Student: Which surface of the target does this nanobody cover?
The target, a cyclic di-GMP-binding protein from Janthinobacterium: MPISRLSFLAAMAACLLPAMAQEPVIAGDGTARQEMQQIVDVQSARDPDLRPYRTMLRGLDAYADHLQLAPAAPLRFMLLPSTPEDTLDDVTLHLSADNLSIPIPLSAEGTFVLSRDKTAYDANADLVSNKKRASLRWQPDIHTPGLPPNVRRLGDLRLECEVRWAVEQEQLSFIMRNFFRMAGGPCHSALIHVPFPSRHTLASVEARSSTRSMSVRLKEDLRRYVPPLHDRSWDDNTLLILTYASETMASGKHPAINIH
The starting nanobody: QVQLVESGGGLVQPGGSLRLSCAASGFTFNIAYILWVRQPPGKGLEWVSGISVNGFLETYADSVEGRFTIIRDNDKKMVYLQMTSLKTEDTAVYYCAREKEYILLFVVSKKDVEGQGTQVTVSS

Structure prediction before any mutation:
Amino acid sequence: MPISRLSFLAAMAACLLPAMAQEPVIAGDGTARQEMQQIVDVQSARDPDLRPYRTMLRGLDAYADHLQLAPAAPLRFMLLPSTPEDTLDDVTLHLSADNLSIPIPLSAEGTFVLSRDKTAYDANADLVSNKKRASLRWQPDIHTPGLPPNVRRLGDLRLECEVRWAVEQEQLSFIMRNFFRMAGGPCHSALIHVPFPSRHTLASVEARSSTRSMSVRLKEDLRRYVPPLHDRSWDDNTLLILTYASETMASGKHPAINIH
Amino acid sequence: QVQLVESGGGLVQPGGSLRLSCAASGFTFNIAYILWVRQPPGKGLEWVSGISVNGFLETYADSVEGRFTIIRDNDKKMVYLQMTSLKTEDTAVYYCAREKEYILLFVVSKKDVEGQGTQVTVSS
Repeated sequence: MPISRLSFLAAMAACLLPAMAQEPVIAGDGTARQEMQQIVDVQSARDPDLRPYRTMLRGLDAYADHLQLAPAAPLRFMLLPSTPEDTLDDVTLHLSADNLSIPIPLSAEGTFVLSRDKTAYDANADLVSNKKRASLRWQPDIHTPGLPPNVRRLGDLRLECEVRWAVEQEQLSFIMRNFFRMAGGPCHSALIHVPFPSRHTLASVEARSSTRSMSVRLKEDLRRYVPPLHDRSWDDNTLLILTYASETMASGKHPAINIH
Repeated sequence: QVQLVESGGGLVQPGGSLRLSCAASGFTFNIAYILWVRQPPGKGLEWVSGISVNGFLETYADSVEGRFTIIRDNDKKMVYLQMTSLKTEDTAVYYCAREKEYILLFVVSKKDVEGQGTQVTVSS
């Protein structure tokens, strides 16, 4: 009785590799052969996820223009999967034009630094990934040094908002862009909520200054939170303390649901 | 053919909660700014909330801020409106819509919505 799911190449793998799990062409069942005759893992970048370099440089301009929000924090950018099914596995990034392809190093966390490059600017280059269009989110990553990994500084988040706005406003219609500009920009309005991501599932987020604290609203997915960017009664040194559900679950207690 | 299908409306007491759903088809959803608008009985349409392409910006009318939450799921091509602390003045037919030039400029007309809407009634 033939097993049609496994490579049965009569030869063992030449090495102790093995999986034998490689899916060879199986000769046996005509229906299975027809469906399996092109087992090709097509990781095509025919329509890659990319960003115009000039657009990303507007983020550097906004960073410089608003540096007082986070004077000690360098500007990085970060790639994130768009959905849980998208992945950063084997992700690459190149600054590309017709006769130009400069690799951009990515950290293990998917972060990178952009420099100004006149040749790439003049060539109207793109930052090109090897991932399909709309599979990545491209965000600023601004951290004042010396804070614990679960702590963000409000000024750093305000600066991320300014950088993100500079890069992303062109995705809006002309009317929408001018609506937000008339409101003083999206980072300054009580009526505009700007969710920020968490790497881990959240149990709570607290805004804390030297004199007071408050609970910060979580999004329903418990993977995002909405800091009070617009509220200047919280200064830029206000800390956002993230508490992760996995740490709470290790204690054997159910996390409290924080509703305000 | 563009379609936006609202659901999840119903009768609820003041202070109650409802979650409205909007199922979208016939356009490129993941690059569209999506809005909730409502029509109170005997009144014109009014803007309620909006959400940008990747959820960067969530916008709310003054009358609903802090009580309503807009939610976007690009994988399922869905937008939701989570309503809490409902008041009798929230009674309306609720529609989801794609961004149109004048919807955000204070004027919303029936021509700007594609769906049938879902009725929300807040009454004791």

Tutor: It covers a hydrophobic patch of helix and loop residues around Trp165, Met176 and Phe180, plus the stretch from Leu191 to Pro195. Numbering is sequential along each chain, not an antibody scheme. None of these binders has been made or tested, so structures and binding effects alike are predictions.

Student: What comes of giving the binder aspartate in place of Glu58 and isoleucine in place of Leu104?

Tutor: This is expected to reduce affinity greatly. Glu58 forms a backbone hydrogen bond with target His193 and a salt bridge with Lys219, while Leu104 touches target Met176. The shorter aspartate may not reach the lysine, but the candidate has no reliable pose to check.

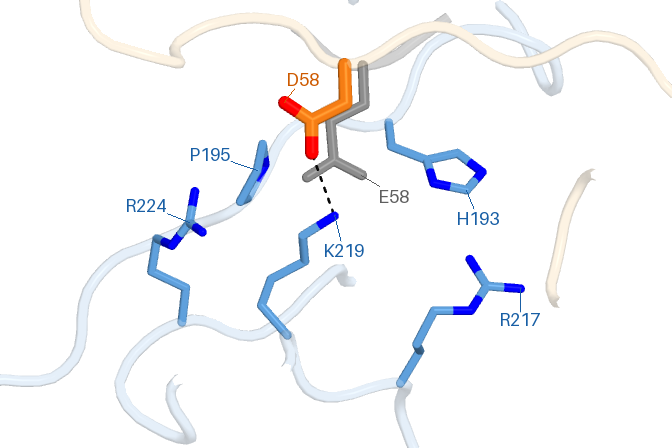
Aspartate in place of Glu58 near target His193 and Lys219, with the old side chain gray, the new one orange and target residues blue. The close-ups each come from a single predicted structure, whose polar contacts are dashed; the text follows the consensus of the predictions, so the two can differ.

Student: And valine in place of Leu57, with tryptophan in place of Glu101?

Tutor: Expected affinity falls far below the start. Leu57 nestles among target Trp165, Phe180, Pro186 and Ile192, and Glu101 meets target Ile175. Valine may underfill that hollow, though the new contacts are uncertain.

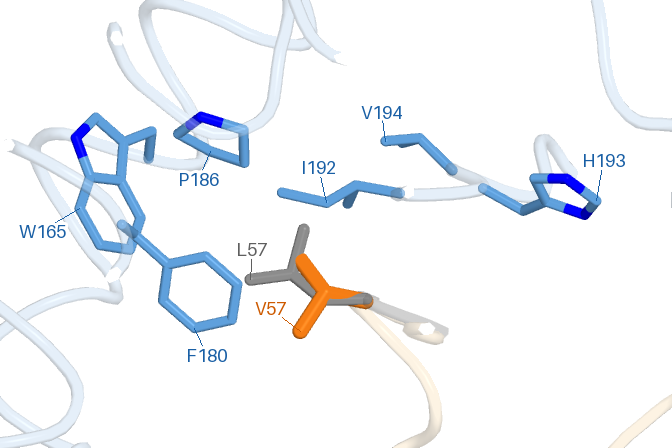
Valine in place of Leu57, overlaid on the earlier pose beside target Trp165 and Phe180.

Student: What about asparagine in place of Leu57 and valine in place of Leu104?

Tutor: A large reduction in affinity is predicted. No dependable pose emerges, but asparagine would bring a polar amide into the hydrophobic hollow, and valine might lose target Met176.

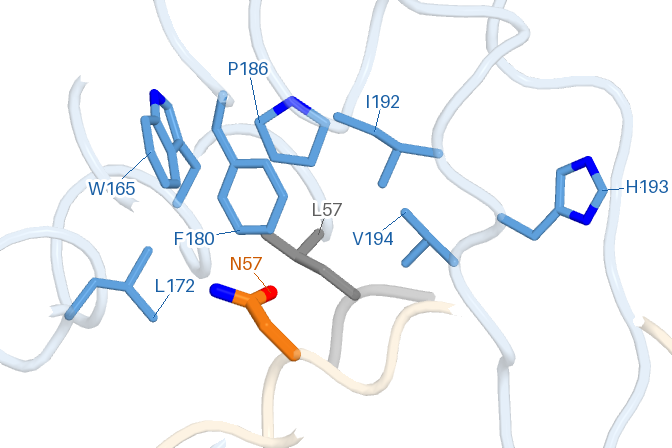
Asparagine in place of Leu57, with target Trp165, Phe180 and Ile192.

Student: Threonine in place of Leu57, together with lysine in place of Glu58?

Tutor: That pair is expected to reduce affinity sharply. Its placement is unresolved. Threonine offers less hydrophobic surface, and lysine plausibly turns the attraction to target Lys219 into repulsion.

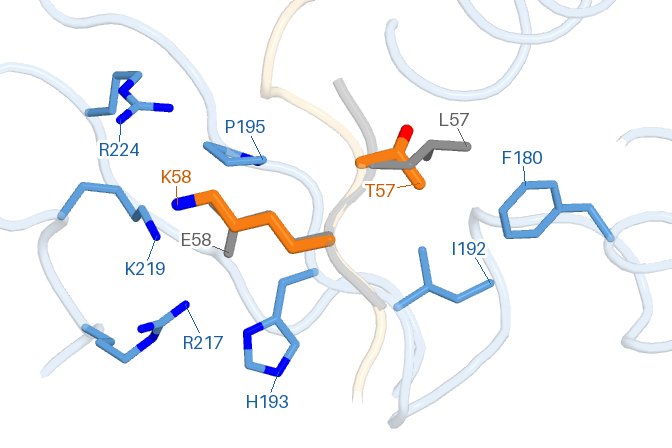
Threonine and lysine in place of Leu57 and Glu58, overlaid on the earlier pose near target Phe180 and Lys219.

Student: How about alanine in place of Phe56 and glutamate in place of Leu104?

Tutor: Predicted affinity drops steeply. Phe56 lies against target Cys161, Arg164, Trp165, Glu168 and Val194. The new geometry is unclear, but a methyl group could hardly fill that pocket, and a charge may suit target Met176 poorly.

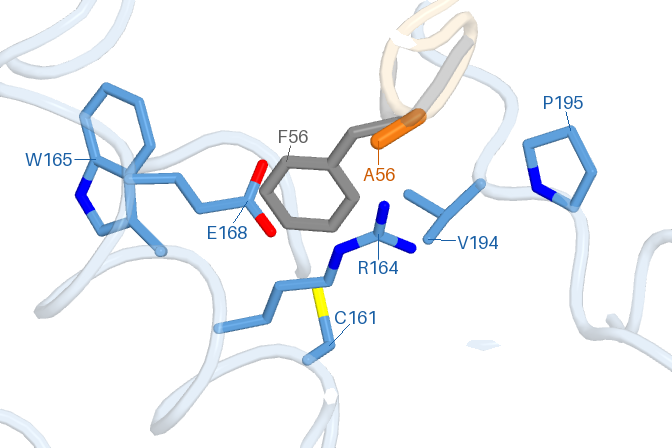
Alanine in place of Phe56, overlaid on the earlier pose among target Arg164, Trp165 and Val194.

Student: And methionine in place of Phe56, with asparagine in place of Glu99?

Tutor: This is expected to reduce affinity, though less severely. Glu99 hydrogen-bonds to target Ser173 and touches Met176. Methionine might partly fill the ring's pocket, but no trustworthy pose confirms it.

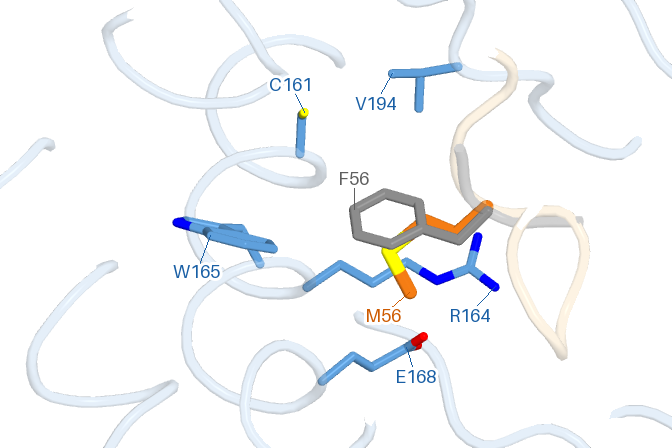
Methionine in place of Phe56, overlaid on the earlier pose near target Cys161 and Trp165.

Student: Valine in place of Phe56 and proline in place of Leu104?

Tutor: Modelled affinity is much reduced. The contacts cannot be assigned, but valine probably leaves the pocket partly empty, and proline may distort the binder loop facing target Met176.

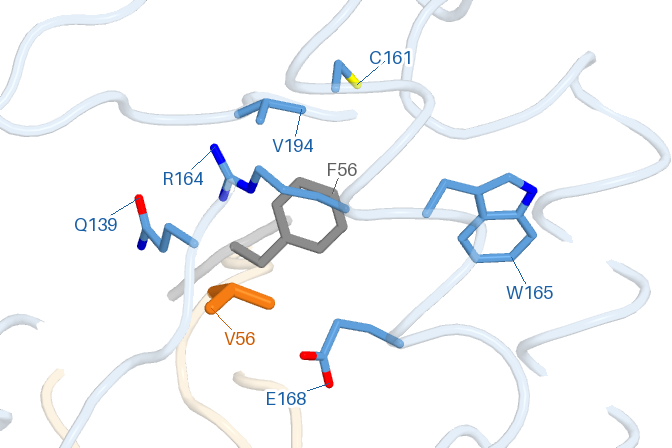
Valine in place of Phe56, with target Arg164, Trp165 and Val194.

Student: What about phenylalanine in place of Ser52 and valine in place of Glu101?

Tutor: This candidate is expected to enhance affinity and becomes the best design so far. Ser52 has no steady partner, whereas Phe52 reaches target Trp165, Leu172 and Phe180. Val101 only grazes target Ile175, and a shift in pose brings binder Asp62 against target Leu191. Burying more hydrophobic surface may explain the gain, though the two substitutions are not separated.

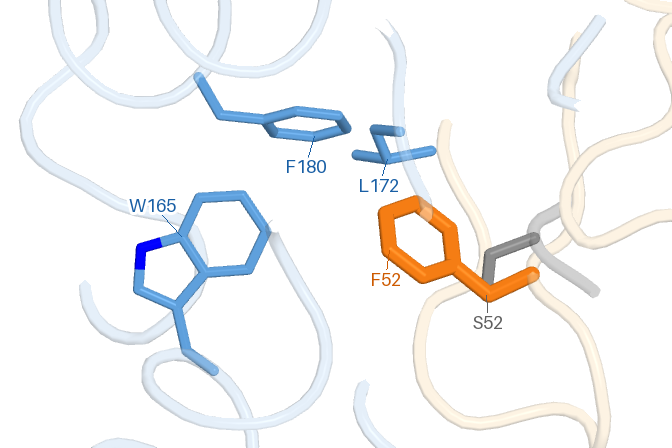
Phenylalanine in place of Ser52, with target Trp165, Leu172 and Phe180.

Student: From that design, what about serine in place of Phe52 and valine in place of Phe56?

Tutor: Affinity is expected to fall greatly. Two rings that contact target Trp165 disappear together, which may be why no convincing pose remains.

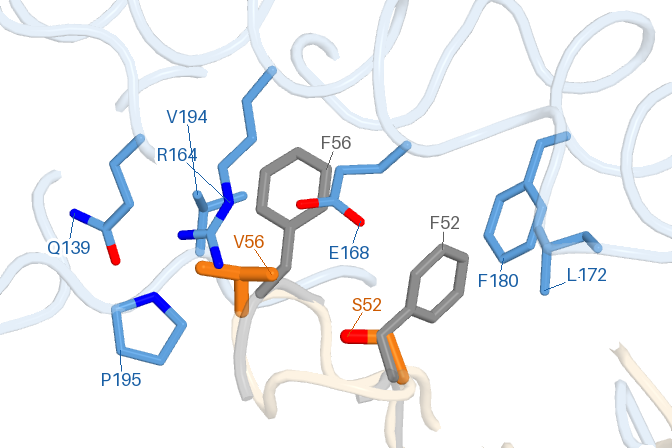
Serine and valine in place of Phe52 and Phe56, overlaid on the earlier pose near target Phe180 and Val194.

Student: And threonine in place of Asn30, with aspartate in place of Asn54?

Tutor: Enhanced affinity is predicted, so both carry forward. Asn54 only brushes target Arg51, Arg137 and Arg164, while Asp54 forms a salt bridge with Arg137, suggesting that this basic edge suits an acid. Position 30 trades a faint touch on target Arg133 for one on Ala134. The pose also shifts: binder Tyr33, Phe52 and Val53 gain contacts with target Gln171, Met176 and Glu168 respectively, and binder Asp75 leaves target Thr83.

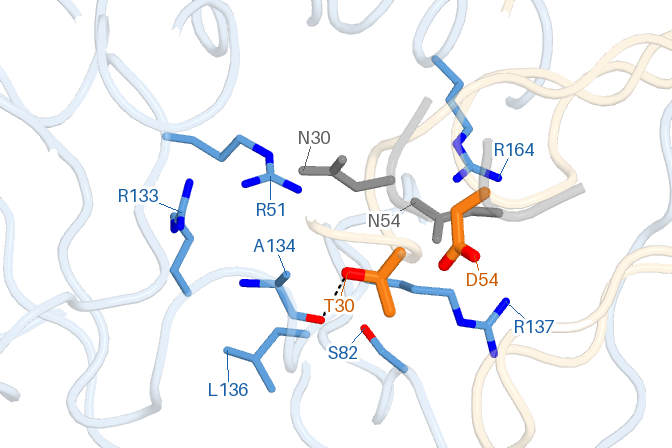
Threonine and aspartate in place of Asn30 and Asn54, with target Ala134 and Arg137.

Student: Threonine in place of Glu58 and proline in place of Ile103?

Tutor: They are expected to reduce affinity markedly. No pose is dependable, but threonine cannot keep the salt bridge to target Lys219. Ile103 has no stable contact, although proline could reshape its loop.

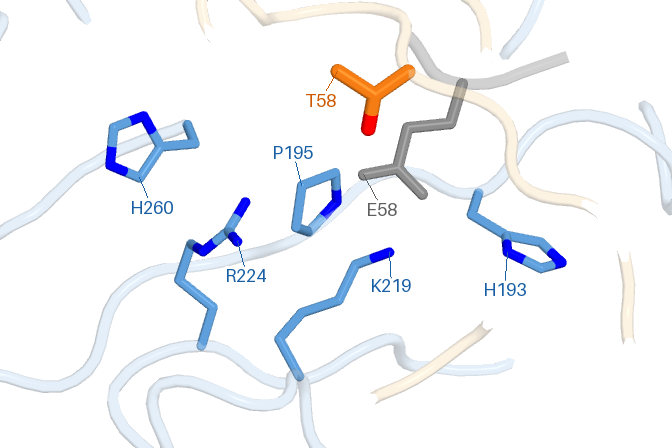
Threonine in place of Glu58, with target His193 and Lys219.

Student: What about asparagine in place of Phe27 and glutamate in place of Thr28?

Tutor: Predicted affinity is far below the best design so far. Thr28 skims target Ala134, while Phe27 and both replacements lack steady target contacts. The pose shifts, putting binder Asp54 near the like charge of target Glu168. Binder Tyr33 loses its bond to the target's Gln171 backbone, and binder Trp47 and Phe52 leave target Phe179 and Met176. The effect seems indirect, perhaps through loop shape.

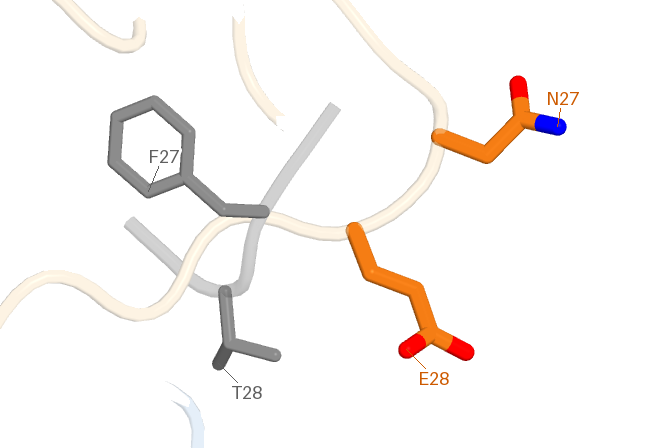
Asparagine and glutamate in place of Phe27 and Thr28, with the old binder overlaid on the new pose and no target residue close enough to draw.

Student: And lysine in place of Glu58, with arginine in place of Lys100?

Tutor: A steep loss of affinity is expected. Lys100 has no regular partner, and the new contacts are unknown. Lys58 would again set a positive charge beside target Lys219.

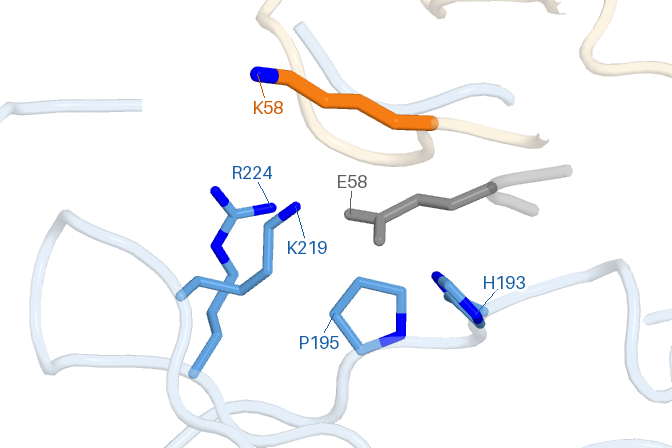
Lysine in place of Glu58, with target Lys219 and Arg224.

Student: Glutamate in place of Thr30 and phenylalanine in place of Asp54?

Tutor: This candidate is expected to reduce affinity greatly. Thr30 scarcely meets target Ala134, so losing the salt bridge to target Arg137 is a plausible cause, though the binder cannot be placed reliably.

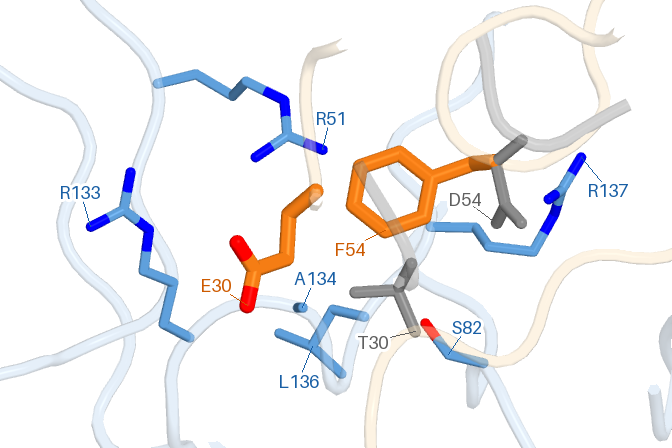
Glutamate and phenylalanine in place of Thr30 and Asp54, with target Ala134 and Arg137.

Student: How about tyrosine in place of Phe52 and glutamate in place of Leu57?

Tutor: Much lower affinity is predicted. Both original residues rest against target Phe180 and its hydrophobic neighbors. The pose is uncertain, but burying a hydroxyl and a charge there is probably costly.

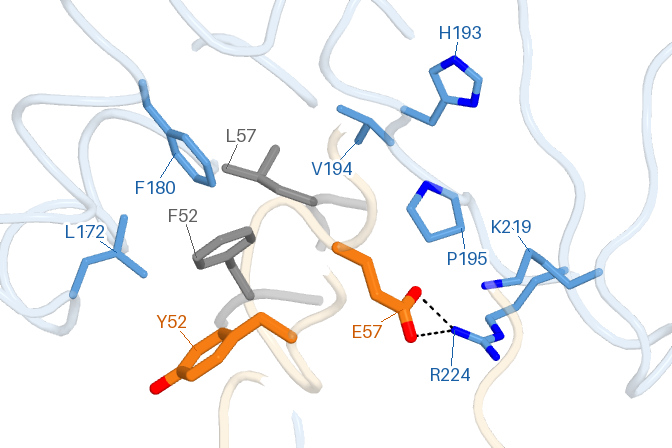
Tyrosine and glutamate in place of Phe52 and Leu57, with target Leu172 and Phe180.

Student: And isoleucine in place of Phe56, with methionine in place of Leu57?

Tutor: These are expected to reduce affinity sharply. The packing around target Trp165 gives way to no clear arrangement. Both replacements are hydrophobic, so shape probably matters too.

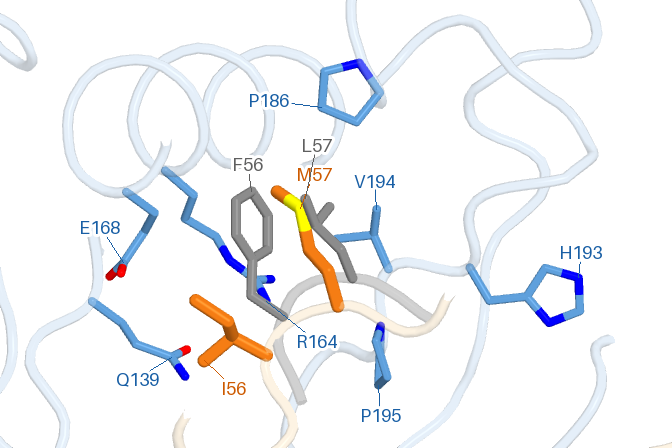
Isoleucine and methionine in place of Phe56 and Leu57, with target Arg164, Pro186 and Val194.

Student: What about phenylalanine in place of Tyr33 and glutamate in place of Val101?

Tutor: The pair is expected to enhance affinity, and both are kept. Phe33 still lies against target Gln171 and Leu172 but gives up tyrosine's hydrogen bonds to Gln171. Position 101 has no steady contact before or after. The contacts do not explain this gain.

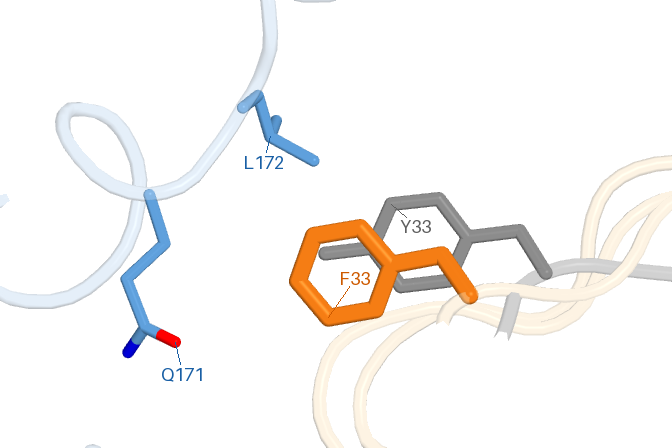
Phenylalanine in place of Tyr33, with target Gln171 and Leu172.

Student: Which design is best overall?

Tutor: That one, with a confidently modelled interface and predicted affinity far above the start. It carries Thr30, Phe33, Phe52 and Asp54, with Glu101 restored.
Its sequence: QVQLVESGGGLVQPGGSLRLSCAASGFTFTIAFILWVRQPPGKGLEWVSGIFVDGFLETYADSVEGRFTIIRDNDKKMVYLQMTSLKTEDTAVYYCAREKEYILLFVVSKKDVEGQGTQVTVSS

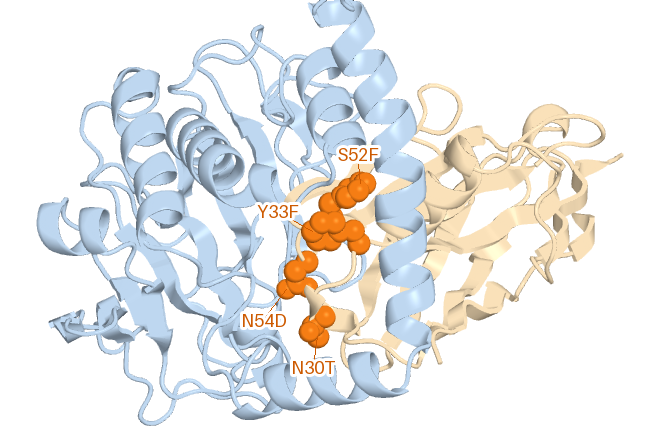
The final complex, with the target pale blue, the binder pale orange and side chains that differ from the start as orange spheres.

Student: So what does this target want from a binder?

Tutor: The predictions favor a hydrophobic center of Phe52, Phe56 and Leu57 over the target's Trp165 and Phe180 patch, with Phe33 alongside. They favor acids at its edges, Asp54 facing target Arg137 and Glu58 facing target Lys219, while the backbones of binder Glu58 and Tyr60 pair with target His193 and Leu191. They disfavor losing the ring at 56, replacing leucine at 57, shortening the acid at 58, removing either charge, and disturbing Phe27 and Thr28. Because the substitutions come in pairs, each preference for a single position remains an inference.